Nanobody mutations against a Microviridae DNA binding protein

The target is a DNA binding protein from unclassified Microviridae: MILKVFTVYDSKVEAFLPPFFMKSKGEAVRGFTEVCNDSKSNFFKYPEDYTLFEVGSFDDATGKFDLHKTLVSIGLGVEFKKVADAKA

The starting nanobody, numbered sequentially like the target: QVKLEESGGGLVQAGGSLRLSCAASGRTGSIYAIGWFRQTPGKERELVAAIEWSVGYTHYADSVKGRFTISRDNAKSTVYLQMNSLKPEDTAVYYCAARRLFDGRVYWGPGTQVTVSS

Backbone model:
Amino acid sequence: MILKVFTVYDSKVEAFLPPFFMKSKGEAVRGFTEVCNDSKSNFFKYPEDYTLFEVGSFDDATGKFDLHKTLVSIGLGVEFKKVADAKA
Amino acid sequence: QVKLEESGGGLVQAGGSLRLSCAASGRTGSIYAIGWFRQTPGKERELVAAIEWSVGYTHYADSVKGRFTISRDNAKSTVYLQMNSLKPEDTAVYYCAARRLFDGRVYWGPGTQVTVSS
């Protein structure tokens, strides 16, 4: 099975979070989006500090990574934060 | 927020089967893993089985390998625990637990009682 590998860069700490694996980019984007819209998360509070990247792929049959030459930016947290719906 | 709700517990004779369900609601797209834990009075909760939400890798406690099967239905945001060949020592409160991406918290359901009579 080929798994996609993702990470998040935190510009305030100047470091990447531990990588995570998904079957698809769409699942990674959905998960990142939901956290960016969770008012208790740092991603919601400081969405300008966090960038989602695709690192490459991993083949669980061989144990081999196929990494992108450079990290592929998917987007900054501010791009995934929803505008508030109806407010009084 | 993620809310978890277990169902399917009850009384069963030794050698019987039960299927537990854990329904997740709320922000389920960020769920990374769901597991089943069990607890008997006076003991700590112990991991029974776990499944990674996206990639589908499963893990089992040695005491349940070959008897219990964890599975998921991502369309229904539900995880199942099929419990076969039940033994009196499987009697416990079974809890569903979830972990989300980038969140250090563990989200627990209220638990469901499983009682296996001899």

All structures here are computer models, and every effect on binding is predicted from them rather than measured.

Trial 1. The binder takes G29N in CDR1 and F102L in CDR3, and predicted affinity increases. N29 keeps glycine's backbone hydrogen bond to target E34, adds a side-chain bond to it, and packs against target R30 and E34. L102 fits against the target's hydrophobic V8, F20, F32 and F43, reaching fewer residues than phenylalanine does. The added polar contact may explain the gain, though neither mutation is tested alone. Both are carried forward.

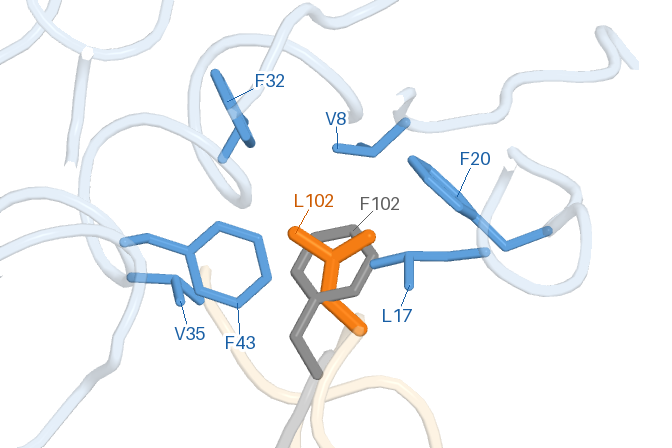
F102L near target V8, F20, F32 and F43, with the old side chain gray, the new one orange and target residues blue. Here and below, any dashes link polar atoms that lie close in one sampled model; the description keeps to bonds found in a majority of the models.

Trial 2. With L101W, D103N and R105Q, all in CDR3, computed binding goes down sharply. In the best design so far, L101 lies against target F20, M22 and G31, D103 only grazes the target, and R105 sits near the like charge of target K40. The variant has no reliable modelled position, so its contacts are unknown. Tryptophan may be too bulky for the leucine's site.

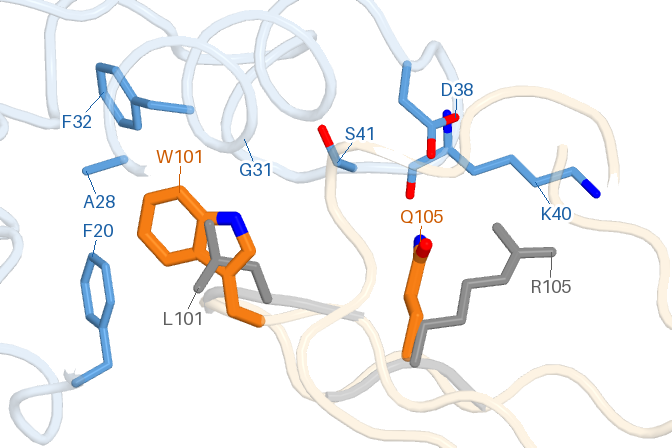
L101W and R105Q with target F20, G31, D38 and K40.

Trial 3. V55Y in CDR2, together with R105Q, gives a large predicted loss. V55 packs against target L3, F21 and M22; tyrosine keeps the first two and trades M22 for M1 and K23. Q105 removes the like charge near target K40 but makes no lasting contact. The ring may fit poorly despite touching more residues, or the arginine may be useful despite its neighbor.

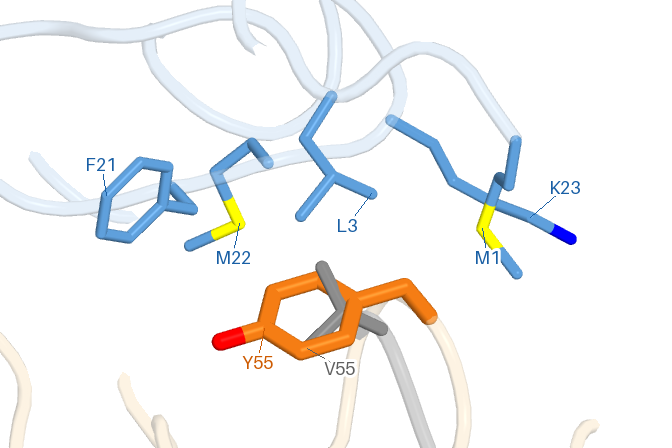
V55Y with target M1, L3, F21, M22 and K23.

Trial 4. R27S, T28I and I34V, all in CDR1, make a better predicted binder. S27 stays against target E34 but gives up arginine's packing and hydrogen bond with target N37. Binder residue 28 still only brushes the target, and binder residue 34 has no steady contact. Elsewhere, binder R105 gains a salt bridge to target D38, so the benefit may be indirect. This becomes the best design so far.

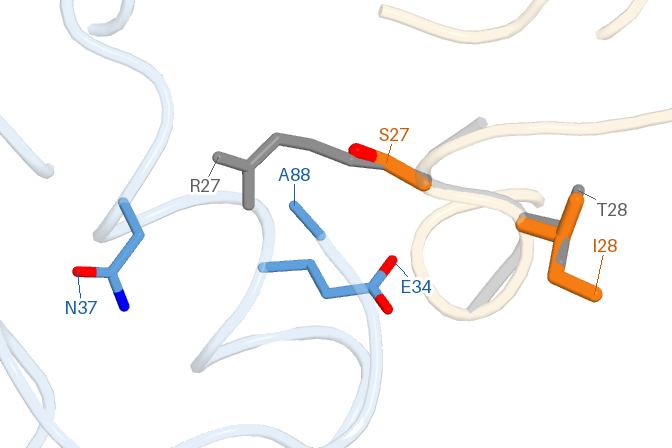
R27S and T28I with target E34 and N37.

Trial 5. Predicted affinity decreases greatly with G26F in CDR1 and L101G in CDR3, and the model cannot place the variant confidently. G26 has no regular contact to lose, although replacing glycine can restrict a loop. Glycine at 101 removes the side chain that covers target F20, M22 and G31. Together with trial 2, this suggests that the site needs a side chain of moderate size.

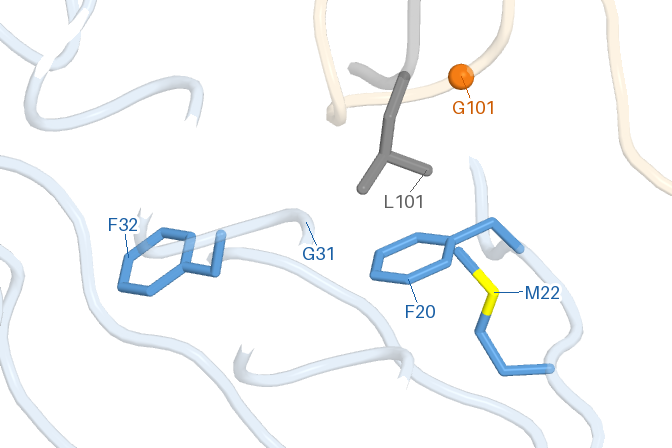
L101G with target F20, M22, G31 and F32.

Trial 6. Y32K in CDR1, Y57L in CDR2 and L102M in CDR3 give a much poorer predicted binder. Y32 packs on target F20 and hydrogen bonds to the backbone of target F21, while Y57 packs on target L3 and bonds to target D60. Neither replacement keeps these contacts. M102 touches the same hydrophobic residues as leucine, so the likelier cause is losing the tyrosines, each of which pairs a ring with a hydroxyl.

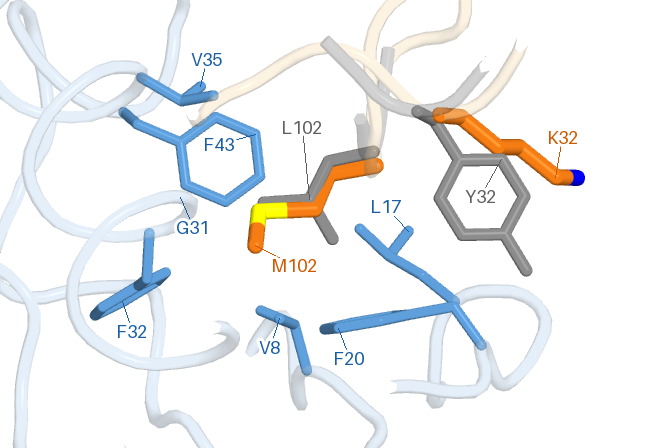
L102M and Y32K with target V8, F20, F32, V35 and F43.

Trial 7. When S27N and Y32A in CDR1 join S54A in CDR2, computed binding goes down steeply. N27 gains a hydrogen bond to target E34, but both alanines lose touch with the target. For S54, that means losing packing on target M22 and hydrogen bonds to target E27 and the K23 backbone. The binder shifts, and its N29 lets go of target E34. The bonds formed in the new position apparently cannot compensate.

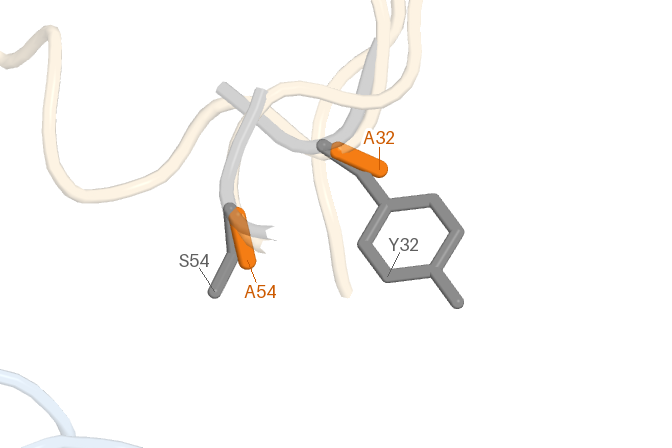
S54A and Y32A, with the old binder laid onto the new pose and no target residue close enough to be drawn.

Trial 8. A large predicted loss follows V55W in CDR2 and R100N in CDR3, with no dependable model of the complex. R100 normally rests on target V35 and forms a salt bridge with target D38, which the short, neutral asparagine cannot do. Tryptophan also brings a big ring to the spot where valine meets target L3, F21 and M22. Either change could be responsible.

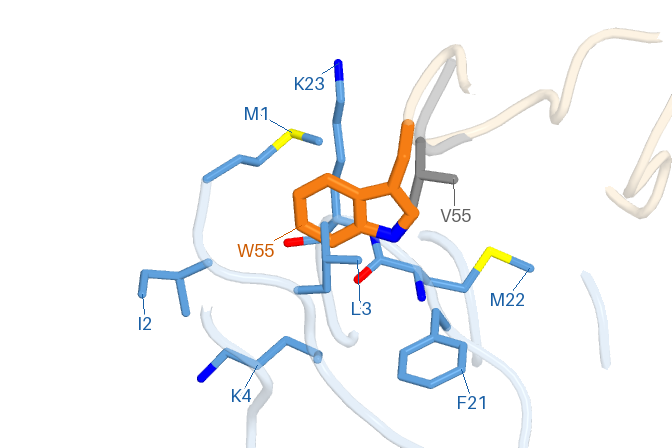
V55W, laid onto the earlier design's pose, with target L3, F21, M22 and K23.

Trial 9. The binder takes N29S, Y57R and L102F, one in each CDR, and predicted affinity decreases markedly. S29 preserves asparagine's contacts, and F102 reaches further, adding target G31 and L52. However, R57 loses the tyrosine's hold on target L3 and D60, and binder Y32, V55 and L101 each lose a contact. Notice that arginine forms no steady pair with the aspartate: opposite charges also need suitable geometry.

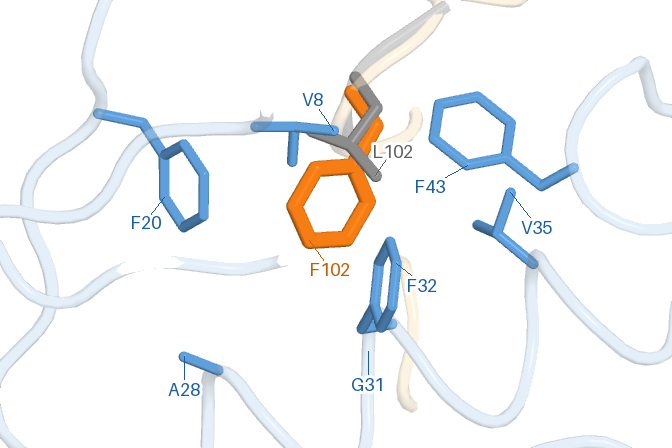
L102F with target V8, F20, G31, F32, V35 and F43.

Trial 10. S54R and Y57E in CDR2 yield a far poorer predicted binder, whose placement is uncertain. The first replaces a small hydrogen-bonding residue with a long positive one near target K23 and E27. The second puts a negative charge where tyrosine bonds to the negative target D60. Crowding and repulsion are plausible explanations, but there are no trustworthy contacts to confirm them.

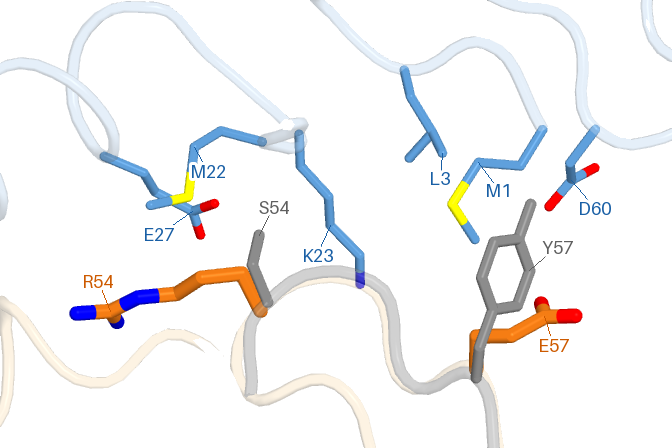
S54R and Y57E with target L3, M22, K23, E27 and D60.

Trial 11. With S27P in CDR1 and V55A in CDR2, computed binding goes up. P27 packs against target E34 as serine does, while A55 keeps target L3 and gives up F21 and M22. The contacts alone do not explain the gain. Proline may steady the loop, or alanine may let CDR2 settle more comfortably. Both mutations enter the best design so far.

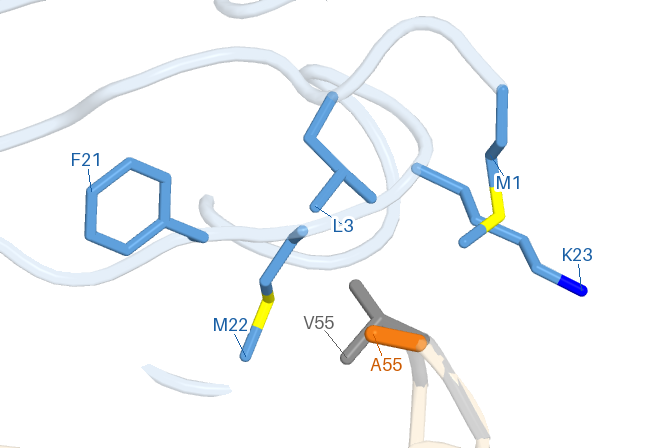
V55A with target L3, F21 and M22.

Trial 12. A55Y in CDR2 and L101I in CDR3 bring a large predicted loss. Y55 adds contact with target F21, and I101 touches the same residues as leucine. Their neighbors suffer, however: binder Y32 loses both its contacts, and binder S54 loses its bond to the backbone of target K23. A ring at 55, or isoleucine's branch close to the backbone, may disturb the surrounding fit.

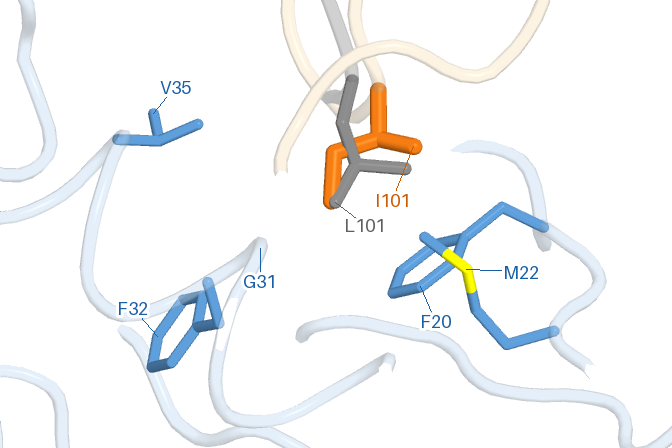
L101I with target F20, M22 and G31.

Trial 13. Predicted affinity decreases with P27N in CDR1 and R100M in CDR3, though less severely than in the preceding trial. N27 still packs on target E34. Methionine is long like arginine but uncharged, and it keeps neither the salt bridge to target D38 nor the packing on target V35. Binder L102 also loses V35. The contacts point mainly to position 100, although removing proline may contribute.

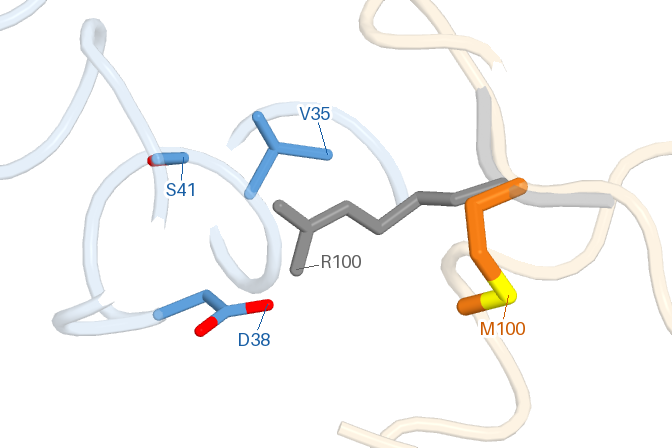
R100M with target V35, D38 and S41.

Trial 14. S30I in CDR1 and W53V in CDR2 make computed binding go down substantially. I30 packs on target G31 and E34 but lacks serine's backbone hydrogen bond to E34. The binder shifts, and its N29 loses both bonds to that glutamate too. The larger side chain may push CDR1 out of place. Binder residue 53 has no steady target contact in either form, so any effect there is probably indirect.

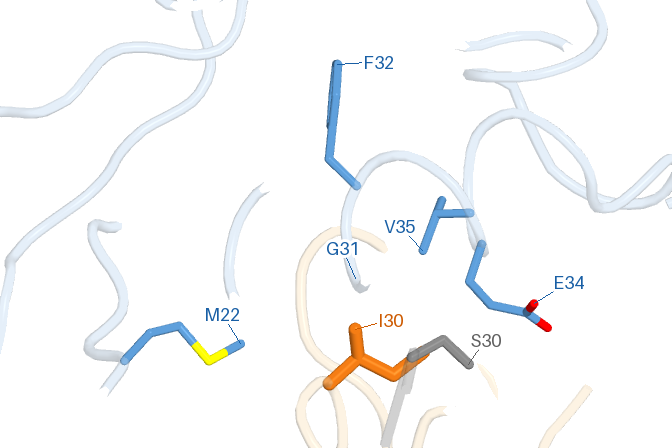
S30I with target G31, E34 and V35.

Trial 15. The pair S30T in CDR1 and R100S in CDR3 produces a much poorer predicted binder, with no convincing position on the target. Threonine adds only a methyl group, but it does so where the binder's backbone bonds to target E34. Serine at 100 cannot supply the salt bridge to target D38. Losing that arginine again accompanies a loss, so threonine's own effect stays unclear.

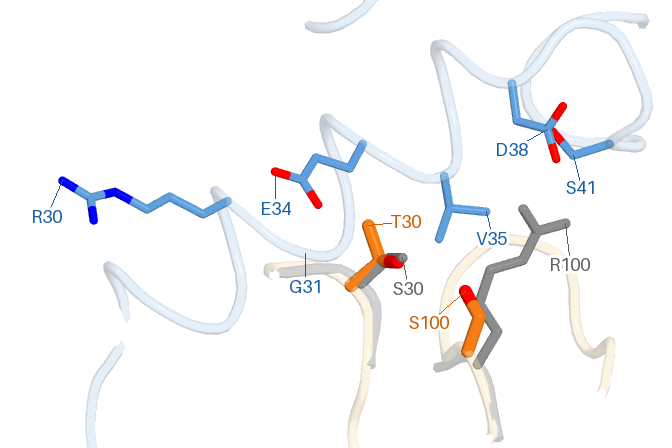
S30T and R100S, laid onto the earlier design's pose, with target G31, E34, V35 and D38.

Trial 16. N29R in CDR1 and D103Y in CDR3 lead to a steep predicted loss, and the modelled arrangement is unreliable. N29 bonds to target E34 through both backbone and side chain. Arginine might attract that glutamate, but it is much longer and could be repelled by target R30. D103 only skims target S41 and F43, and a tyrosine there may not find room.

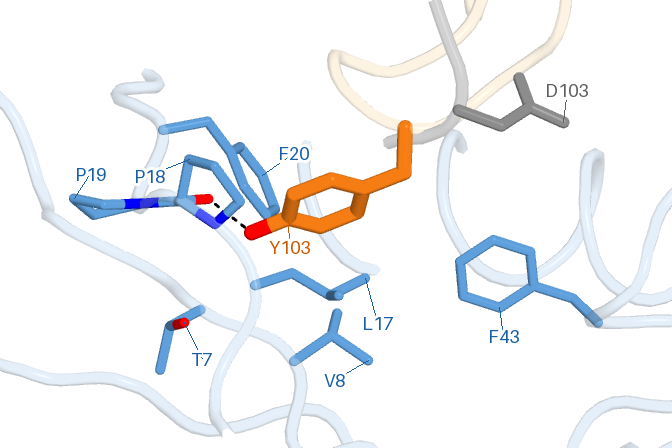
D103Y with target V8, L17, F20 and F43.

Trial 17. With N29P in CDR1 and L101R in CDR3, predicted affinity decreases sharply. Proline has no backbone NH to donate; it packs on target E27 and R30, and binder positions 29 and 30 both lose their bonds to target E34. R101 keeps target F20 and M22 and bonds to the F21 backbone, while binder Y32 loses its hold on F20 and F21. The arginine seems to displace the tyrosine.

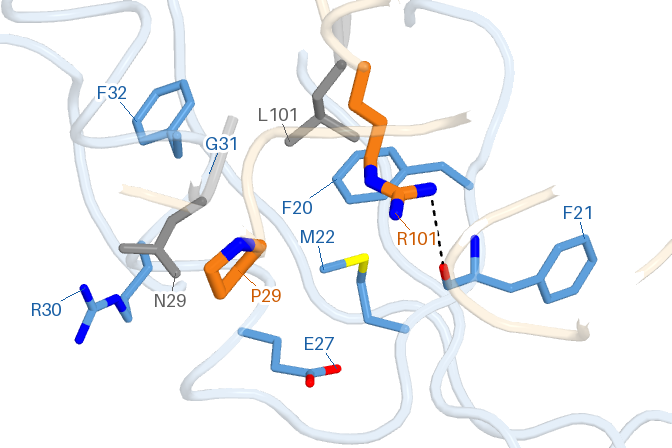
L101R and N29P with target F20, F21, M22, E27 and R30.

Trial 18. Computed binding goes down heavily with P27V and S30E in CDR1, and no confident placement emerges. Valine removes proline's backbone constraint beside target E34. Glutamate brings bulk and negative charge to a position whose backbone bonds to that same acidic residue. Repulsion is possible, but size is what all the replacements of binder S30 have in common.

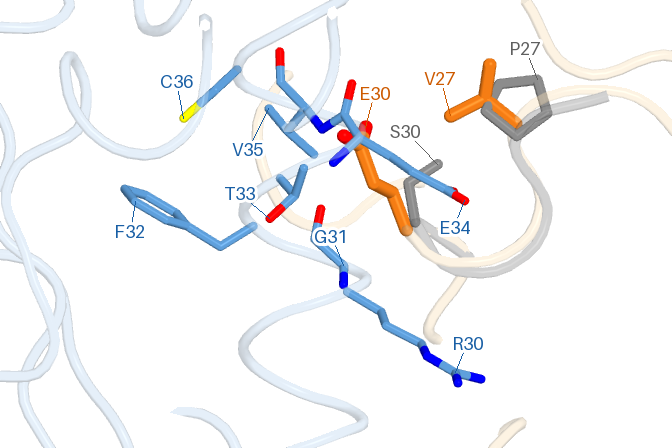
S30E and P27V, laid onto the earlier design's pose, with target R30, G31, E34 and V35.

The best design overall comes from trial 11 and carries R27P, T28I, G29N, I34V, V55A and F102L. It is a far better predicted binder than the start, and its interface is modelled with confidence.

Final sequence: QVKLEESGGGLVQAGGSLRLSCAASGPINSIYAVGWFRQTPGKERELVAAIEWSAGYTHYADSVKGRFTISRDNAKSTVYLQMNSLKPEDTAVYYCAARRLLDGRVYWGPGTQVTVSS

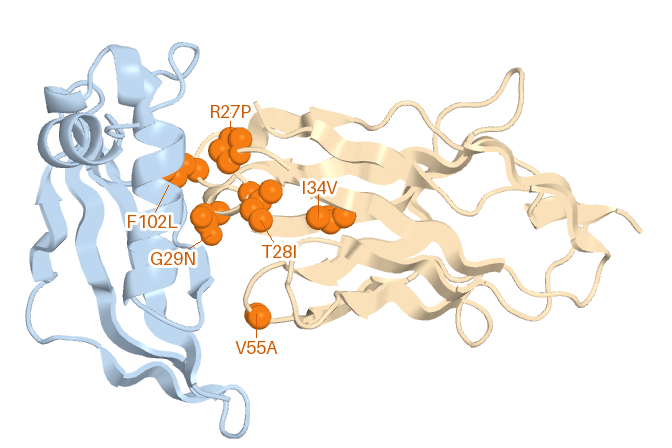
The whole final complex, with the target pale blue, the binder pale orange and the side chains that differ from the start as orange spheres.

What does this target want from a binder? Every trial combines mutations, so preferences at single positions are inferences. The predictions favor a hydrophobic center, with binder L101 on target F20, M22 and G31, and binder L102 against target V8, F20, F32, V35 and F43. Around it they favor well-placed polar groups: binder N29 and a small S30 bonding to target E34, with P27 alongside, and binder S54 bonding to target E27 and the K23 backbone. They also favor tyrosines at binder positions 32 and 57, bonding to the target's F21 backbone and D60 respectively, and arginine at 100 pairing with target D38, joined by R105. Position 55 does best with a small side chain against target L3.

The predictions argue against rings at binder position 55, larger residues at 30, proline at 29, and replacing Y32, S54, Y57, R100 or L101. Extra contacts at one position are a poor guide when its neighbors lose their hydrogen bonds.